# Fitting a helical minibinder to a head-tail adaptor protein

The binder covers a surface of strands and loops on a head-tail adaptor protein, where a stretch rich in glycine and proline adjoins small hydrophobic side chains and a charged patch. The binder has 88 residues and meets this surface with two helices. All structures and binding outcomes here come from computation, and none was measured.

Target sequence: MARKSGAGGLRQRMLFQAKGMGPDEYGNPIPSDVFATVFEDYAELVPRLGGESVMASRLQGIQPYTARVRSSPNTRQVTTAWRLVDARNDKRVFNIKAISDPDQKNQYLEMLIVDGEPS

Starting binder: SDEEEYDREKRIRWLKRQLKAAIKYLEKIIKALNKLAEEAKRIAKYGEDKEEAKRELRDIRDRMEKLRMGRAWQIMVILNTIRMLEEA

The predicted pose of the binder on its target:
């Protein structure tokens, strides 16, 4: 595994954020206006630098990463509607595009995340 | 070190602000639930058009169920924030 092979110090503490359900001004249930931090955990972020689809993303100003996290009750609830934020720099915001269990052994989850131009 | 202590104090202040905001949002959800419950009681007691009352109560049930799930989720956020403060 890349982490075991000498990538020490690459783990970053991330805020895992989602929107809850609450009332609008009329009492109708709607998604919250803001993301709330649900939990914090470490993730190993590896920039994705190769391949045609990665190059197309970079030409659009989108920097994709693979985020590897431990599978846990916390991380298993994450969906592509959530986002990640760097705990030490809250301006570094990552949208989640895909989530997979690479080993299918429920030990780790890999998240395709992107840090790009503001939308 | 002084930088580590400054960072810890800044994180604690941030977490306290998040907790306060989260509690206020929970209070907003609870207030909305209470208003829906009172409206349901009025419709059940004073509703004269039975078919209209049935539609209104069904709508209230559906809205209360969604807000109840939102309340449960918000409580989880608050509990996690408290845990993060305990660990800070």
């Amino acid at each position: 595994m890349a982490r075991k092979s000498g990538a020490g110090g690459l783990r970053q503490r991330m805020l895992f954020q989602a929107k809850g359900m609450g009332p609008d001004e009329y009492g109708n249930p709607i998604p919250s206006d803001v993301f709330a931090t649900v939990f914090e955990d470490y993730a190993e972020l590896v920039p994705r630098l190769g391949g045609e689809s990665v190059m197309a993303s970079r030409l659009q100003g989108i920097q994709p990463y693979t985020a590897r996290v431990r599978s846990s009750p916390n991380t298993r609830q994450v969906t592509t509607a959530w986002r990640l934020v760097d705990a030490r720099n809250d301006k570094r915001v990552f949208n989640i595009k895909a989530i997979s269990d690479p080993d299918q052994k429920n030990q780790y989850l890999e998240m395709l995340i992107v840090d790009g131009e503001p939308s | 070190s002084d930088e580590e202590e400054y960072d810890r104090e800044k994180r604690i202040r941030w977490l306290k602000r998040q907790l306060k905001a989260a509690i206020k949002y929970l209070e907003k959800i609870i207030k909305a639930l209470n208003k829906l419950a009172e409206e349901a009681k009025r419709i059940a007691k004073y509703g004269e058009d039975k078919e209209e009352a049935k539609r209104e109560l069904r709508d209230i049930r559906d809205r209360m169920e969604k807000l109840r799930m939102g309340r449960a989720w918000q409580i989880m956020v608050i509990l996690n924030t408290i845990r993060m403060l305990e660990e800070a």

Each candidate carries mutations to the template, the best binder so far.

## Candidate 1

What do R11A, I29F, A32K and M84K do to the starting binder?

Result: It ranks far worse, with no reliable bound arrangement. The mutations remove Arg11's salt bridge and Met84's packing, both with target Glu40, and may crowd target Pro23. The starting binder remains the template.

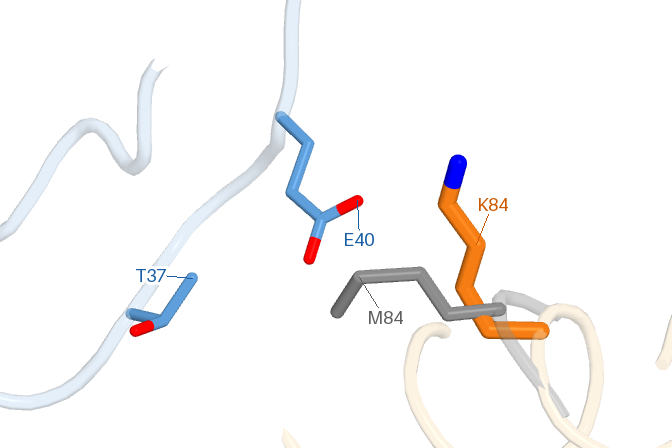
M84K overlaid on the template's pose near target Thr37 and Glu40, with the old side chain gray, the new one orange and target residues blue. Here and below, any dashes link polar atoms that lie close in one sampled model; a bond that most other predictions lack is treated as absent in the text.

## Candidate 2

How do D7E, Q18E, Q74Y and M84W fare?

Result: The candidate ranks better and becomes the template. Glu7, longer than aspartate, forms a salt bridge with target Arg88, and Glu18 hydrogen-bonds to target Thr37. Tyr74 lies against target Gly20 and hydrogen-bonds to target Ser32, while Trp84 covers target Thr37 and Phe39. Binder Lys10 also gains a hydrogen bond to the target's Arg88 backbone, and binder Arg17 pairs with target Asp90. No single mutation can be credited.

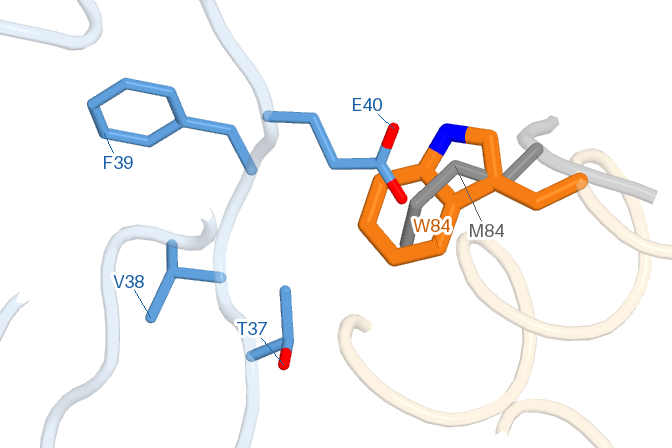
M84W beside target Thr37, Val38, Phe39 and Glu40.

## Candidate 3

What follows from Y25M and E27R?

Result: Computed binding goes up, and both are kept. Tyr25 rested on target Gly22, Ser32 and Val34, whereas Met25 only grazes the surface, and position 27 makes no lasting contact either way. Binder Tyr74 gains a hydrogen bond to the target's Gly20 backbone, perhaps because slimmer methionine lets the binder settle differently.

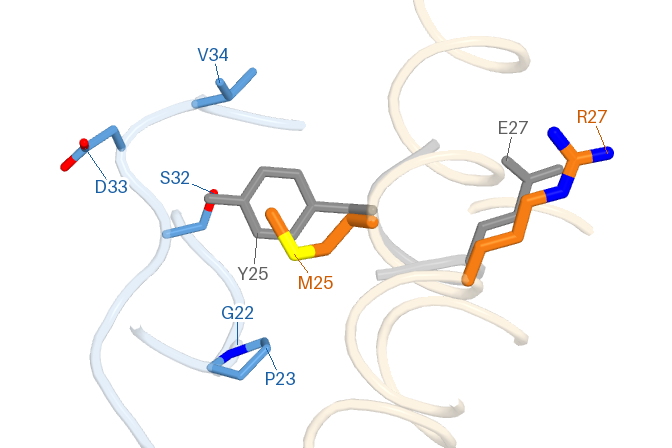
Y25M and E27R with target Gly22, Pro23, Ser32 and Val34.

## Candidate 4

Where does a candidate with R63L, L67A, Y74E and V77Q rank?

Result: Far worse, and it cannot be placed with confidence. The side chains that hydrogen-bonded to target Asn28 and Gly20 are gone. Alanine probably cannot replace Leu67 against target Gly22, Pro23 and Pro29, and polar glutamine may suit target Ala36 poorly.

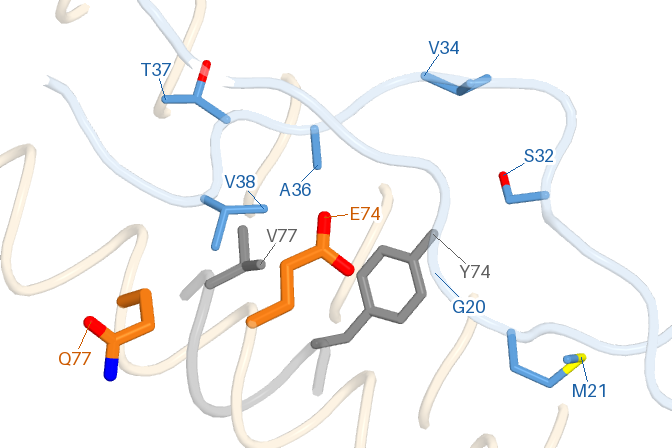
Y74E and V77Q overlaid on the template's pose near target Gly20 and Ala36.

## Candidate 5

What about R11Y, E18T, I29R and Y74I?

Result: This is expected to be a much weaker binder, and its placement is uncertain. Likely costs include the polar links to target Glu40, Gln17, Thr37 and Gly20, and a new charge where Ile29 met target Gly22.

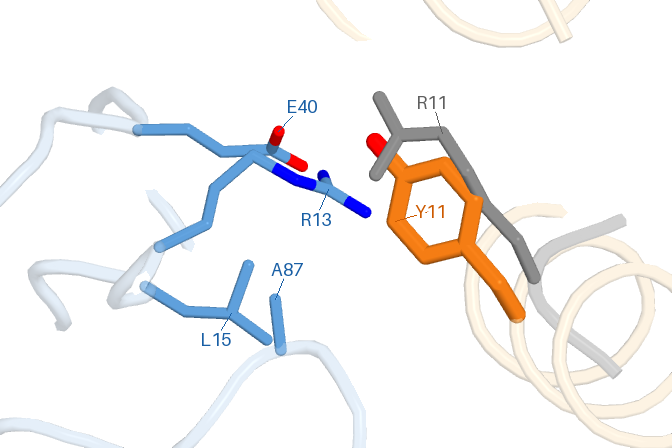
R11Y overlaid on the template's pose near target Arg13, Leu15 and Glu40.

## Candidate 6

How do E3R and G70A affect the ranking?

Result: It is about the same, and the template stays. Position 3 remains off the interface. Ala70's methyl group adds packing against target Met21, but this and other gains may be offset by lost polar links to target Arg88.

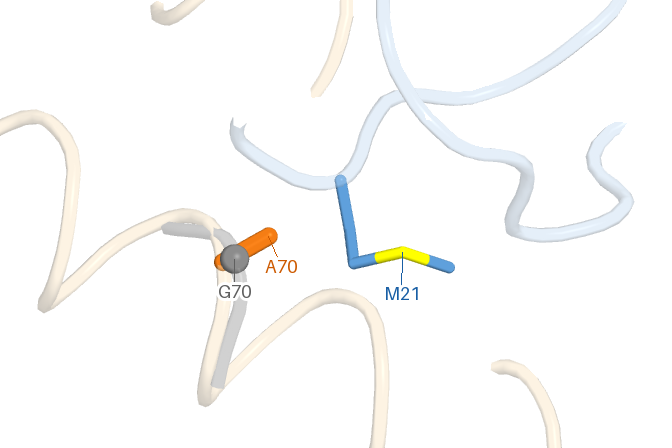
G70A beside target Met21.

## Candidate 7

What happens with E7Q and N80Y?

Result: Computed binding goes down. Neutral Gln7 still touches target Arg88 but cannot form the salt bridge. Tyr80 loses asparagine's faint contact with target Val38, and binder Trp84 leaves target Phe39, so charge may be only part of the cause.

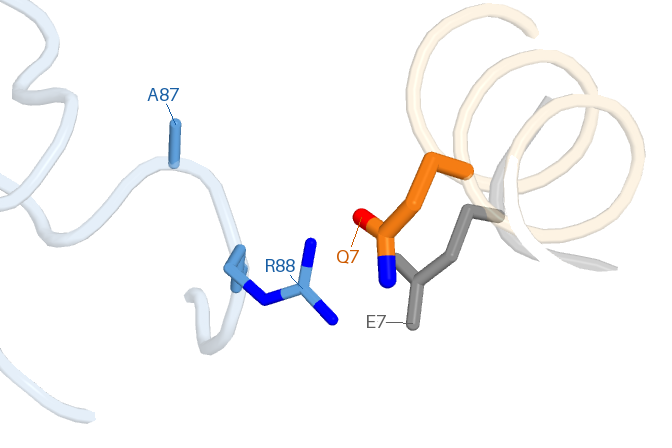
E7Q beside target Ala87 and Arg88.

## Candidate 8

How does the binder respond to W14R, R55E, R68I and L79S?

Result: It is expected to be a stronger binder, and all four enter the template. Like tryptophan, Arg14 lies against target Leu15, but it trades contact with target Asp90 for a salt bridge to target Glu40. Binder Arg17 also loses its pairing with target Asp90. The new bridge plausibly helps, although the other mutations, which lack stable target contacts, could contribute.

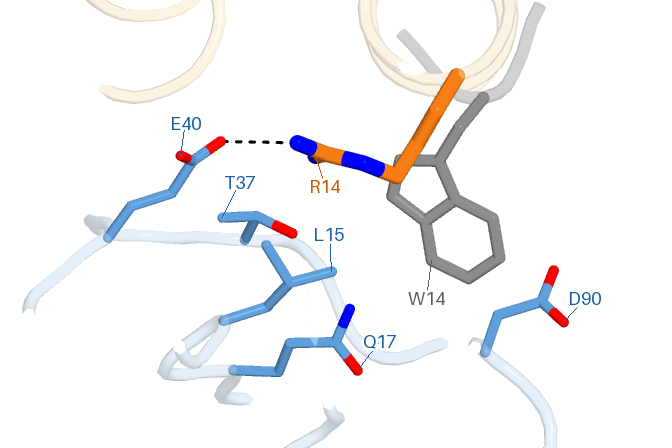
W14R beside target Leu15, Glu40 and Asp90.

## Candidate 9

What is the effect of R14V, E18Y, K28I and R63L?

Result: Computed binding drops sharply. Val14 shifts to the target's Arg88 loop, Tyr18 hydrogen-bonds to target Arg83, and Ile28 and Leu63 still meet the target's prolines. This apparently cannot compensate for the lost polar links to target Glu40, Thr37 and Asn28.

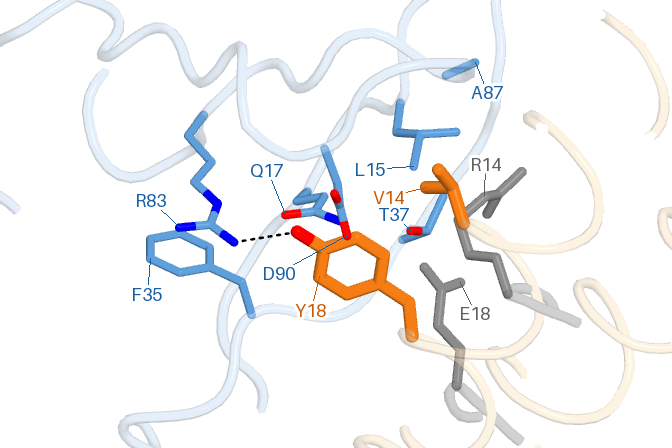
E18Y and R14V with target Leu15, Thr37, Arg83 and Asp90.

## Candidate 10

How do M25K, K28Q, A32V and K66Y fare together?

Result: They rank far worse, yielding no dependable complex. Lys28 and Ala32 had rested against target Pro23, and Lys66 against target Pro29. Bulkier valine and tyrosine may disturb that fit.

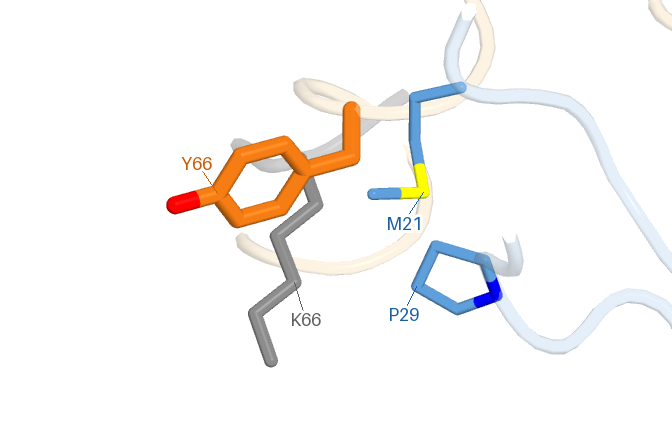
K66Y overlaid on the template's pose near target Met21 and Pro29.

## Candidate 11

What comes of E7D, E18I, V77A and W84F?

Result: A much weaker binder is expected, with no clear pose. Isoleucine cannot supply Glu18's hydrogen bond to target Thr37. The other side chains shrink and may fall short of target Arg88, Ala36 and Phe39, respectively.

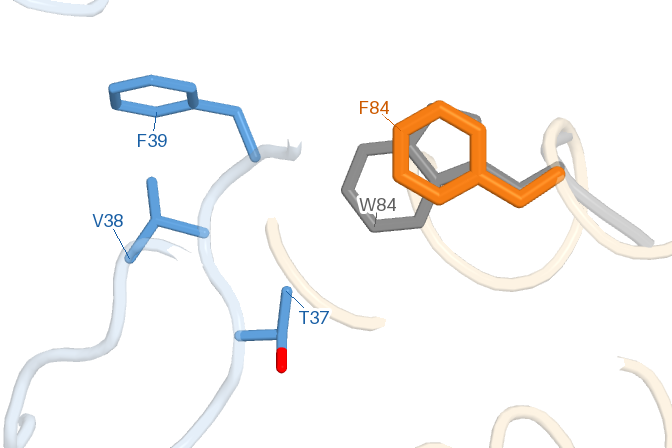
W84F overlaid on the template's pose near target Thr37, Val38 and Phe39.

## Candidate 12

Where do R11Q and R14L leave computed binding?

Result: It goes far down. Both arginines had paired with target Glu40. Gln11 now only brushes it, and Leu14 moves from target Leu15 to target Asp90. Positive charge facing that glutamate appears important.

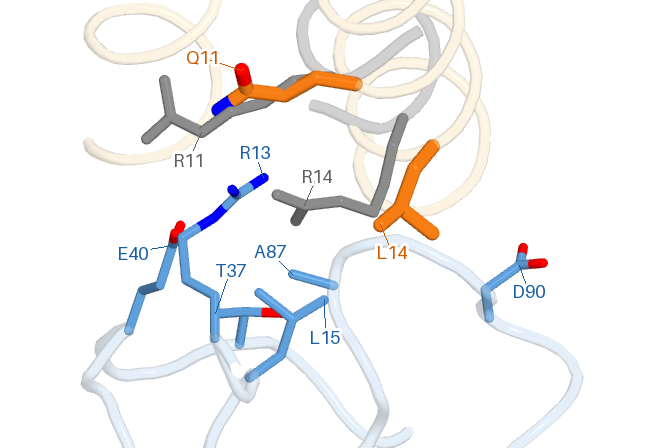
R14L and R11Q with target Leu15, Glu40 and Asp90.

## Candidate 13

What do R63K and M76K bring?

Result: The ranking is essentially unchanged, and neither is kept. Lys63 reproduces arginine's hydrogen bond to target Asn28 and its packing against target Pro29. Met76 only skimmed target Val38, so losing that contact probably costs little.

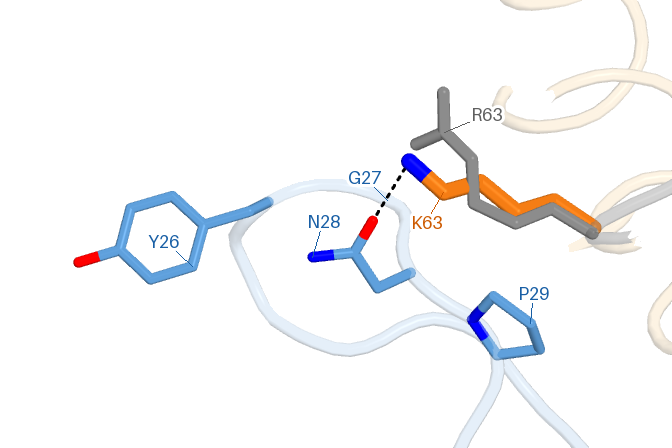
R63K beside target Asn28 and Pro29.

## Candidate 14

How does the pair K66H and L67F rank?

Result: Far worse, without a trustworthy pose. Lys66 lay along target Pro29, and Leu67 fitted among target Gly22, Pro23 and Pro29. Rigid rings may match this surface less well than aliphatic chains.

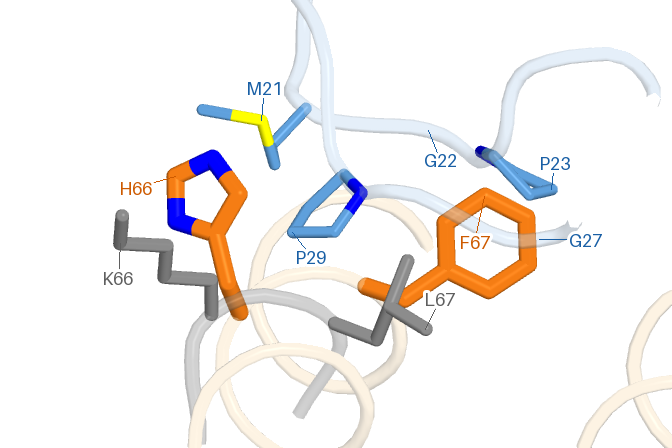
L67F and K66H overlaid on the template's pose near target Gly22, Pro23 and Pro29.

## Candidate 15

What is predicted for R11P, R17W, Y74L and V77N?

Result: Computed binding falls steeply, and the placement is unresolved. Proline removes a salt bridge to target Glu40 and may distort the first helix. Leucine lacks the hydroxyl that reached target Gly20, and asparagine brings polarity to target Ala36. Arg17 had only grazed target Asp90.

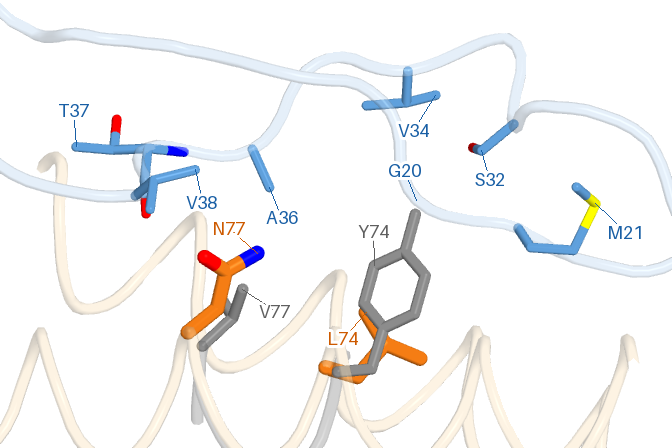
Y74L and V77N overlaid on the template's pose near target Gly20 and Ala36.

## Candidate 16

What happens with E7N and R14E?

Result: The candidate ranks worse. Asn7 loses contact with target Arg88. Glu14 gives up the bridge to target Glu40 and sits near target Asp90, where like charges probably repel.

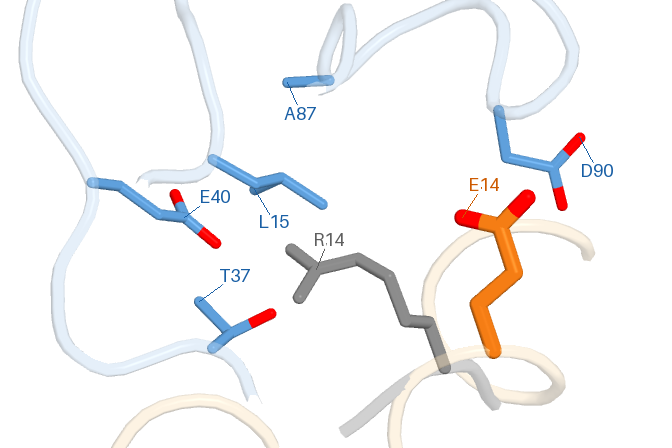
R14E beside target Leu15, Glu40 and Asp90.

## Candidate 17

How do E7Y, L67F, W73Q and M76L perform?

Result: The candidate is expected to bind far more weakly and has no reliable pose. Trp73 spanned target Ala18, Lys19, Gly20, Ala36 and Val38, an area glutamine is unlikely to cover. Losing Glu7's charge and Leu67's shape may also matter, while Met76 had little contact to lose.

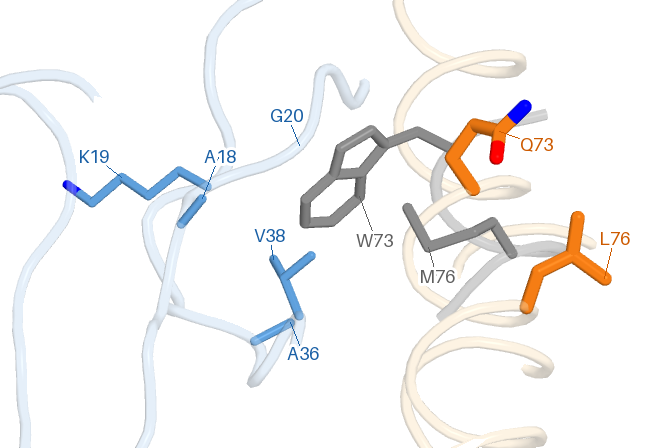
W73Q and M76L overlaid on the template's pose near target Ala18, Gly20, Ala36 and Val38.

## Candidate 18

What do R11Y, R14K, K66R and L67G do?

Result: The candidate ranks far worse, and no convincing complex emerges. Positions 14 and 66 stay positive, so the likelier causes are losing Arg11's bridge to target Glu40 and Leu67's packing against the target's prolines.

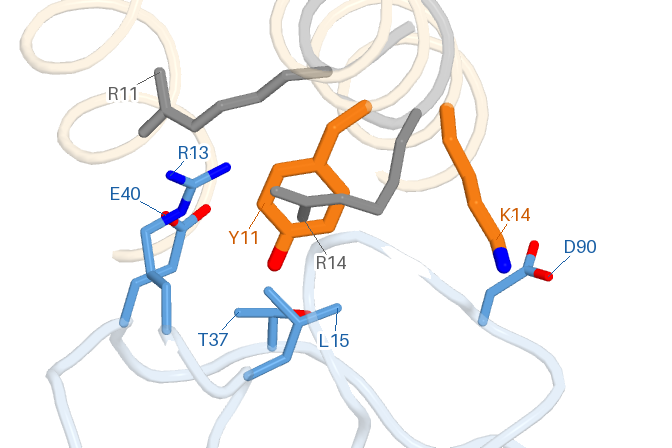
R11Y and R14K overlaid on the template's pose near target Arg13, Leu15 and Glu40.

## What this target wants from a binder

Candidate 8 is the best overall and ranks far better than the start. It carries D7E, W14R, Q18E, Y25M, E27R, R55E, R68I, Q74Y, L79S and M84W.

Final binder: SDEEEYEREKRIRRLKRELKAAIKMLRKIIKALNKLAEEAKRIAKYGEDKEEAKEELRDIRDRMEKLIMGRAWYIMVISNTIRWLEEA

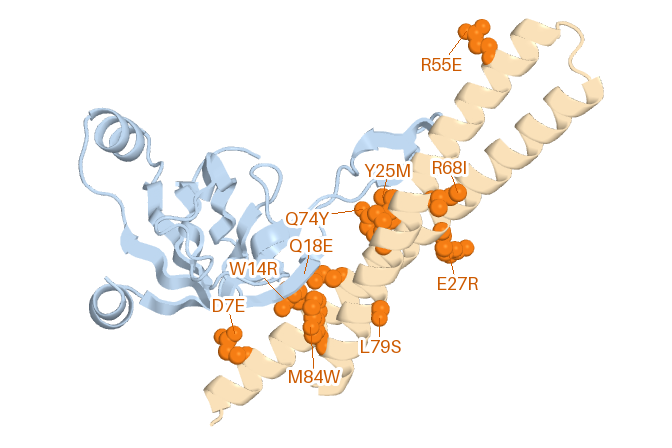
The final complex, with the target pale blue, the binder pale orange and side chains that differ from the start as orange spheres.

Because mutations always came in groups, preferences at single positions are inferences. On the binder's first helix, the predictions favor long, complementary polar side chains: Glu7 for target Arg88, Arg11 and Arg14 for target Glu40, and Glu18 for target Thr37. Farther along, they favor retaining Lys28, Ile29 and small Ala32 against target Gly22 and Pro23.

On the second helix, they favor arginine or lysine at 63 to hydrogen-bond with target Asn28, and the aliphatic chains of Lys66 and Leu67 against the target's prolines. Aromatic Trp73, Tyr74 and Trp84 cover the target's strands, with tyrosine also bonding to the backbone, while hydrophobic Val77 meets target Ala36.

The predictions disfavor neutralizing or reversing the paired charges, trading hydrogen bonds for packing alone, shrinking the aromatic residues, making binder Val77 smaller or polar, and replacing binder Leu67 with a small residue or a ring.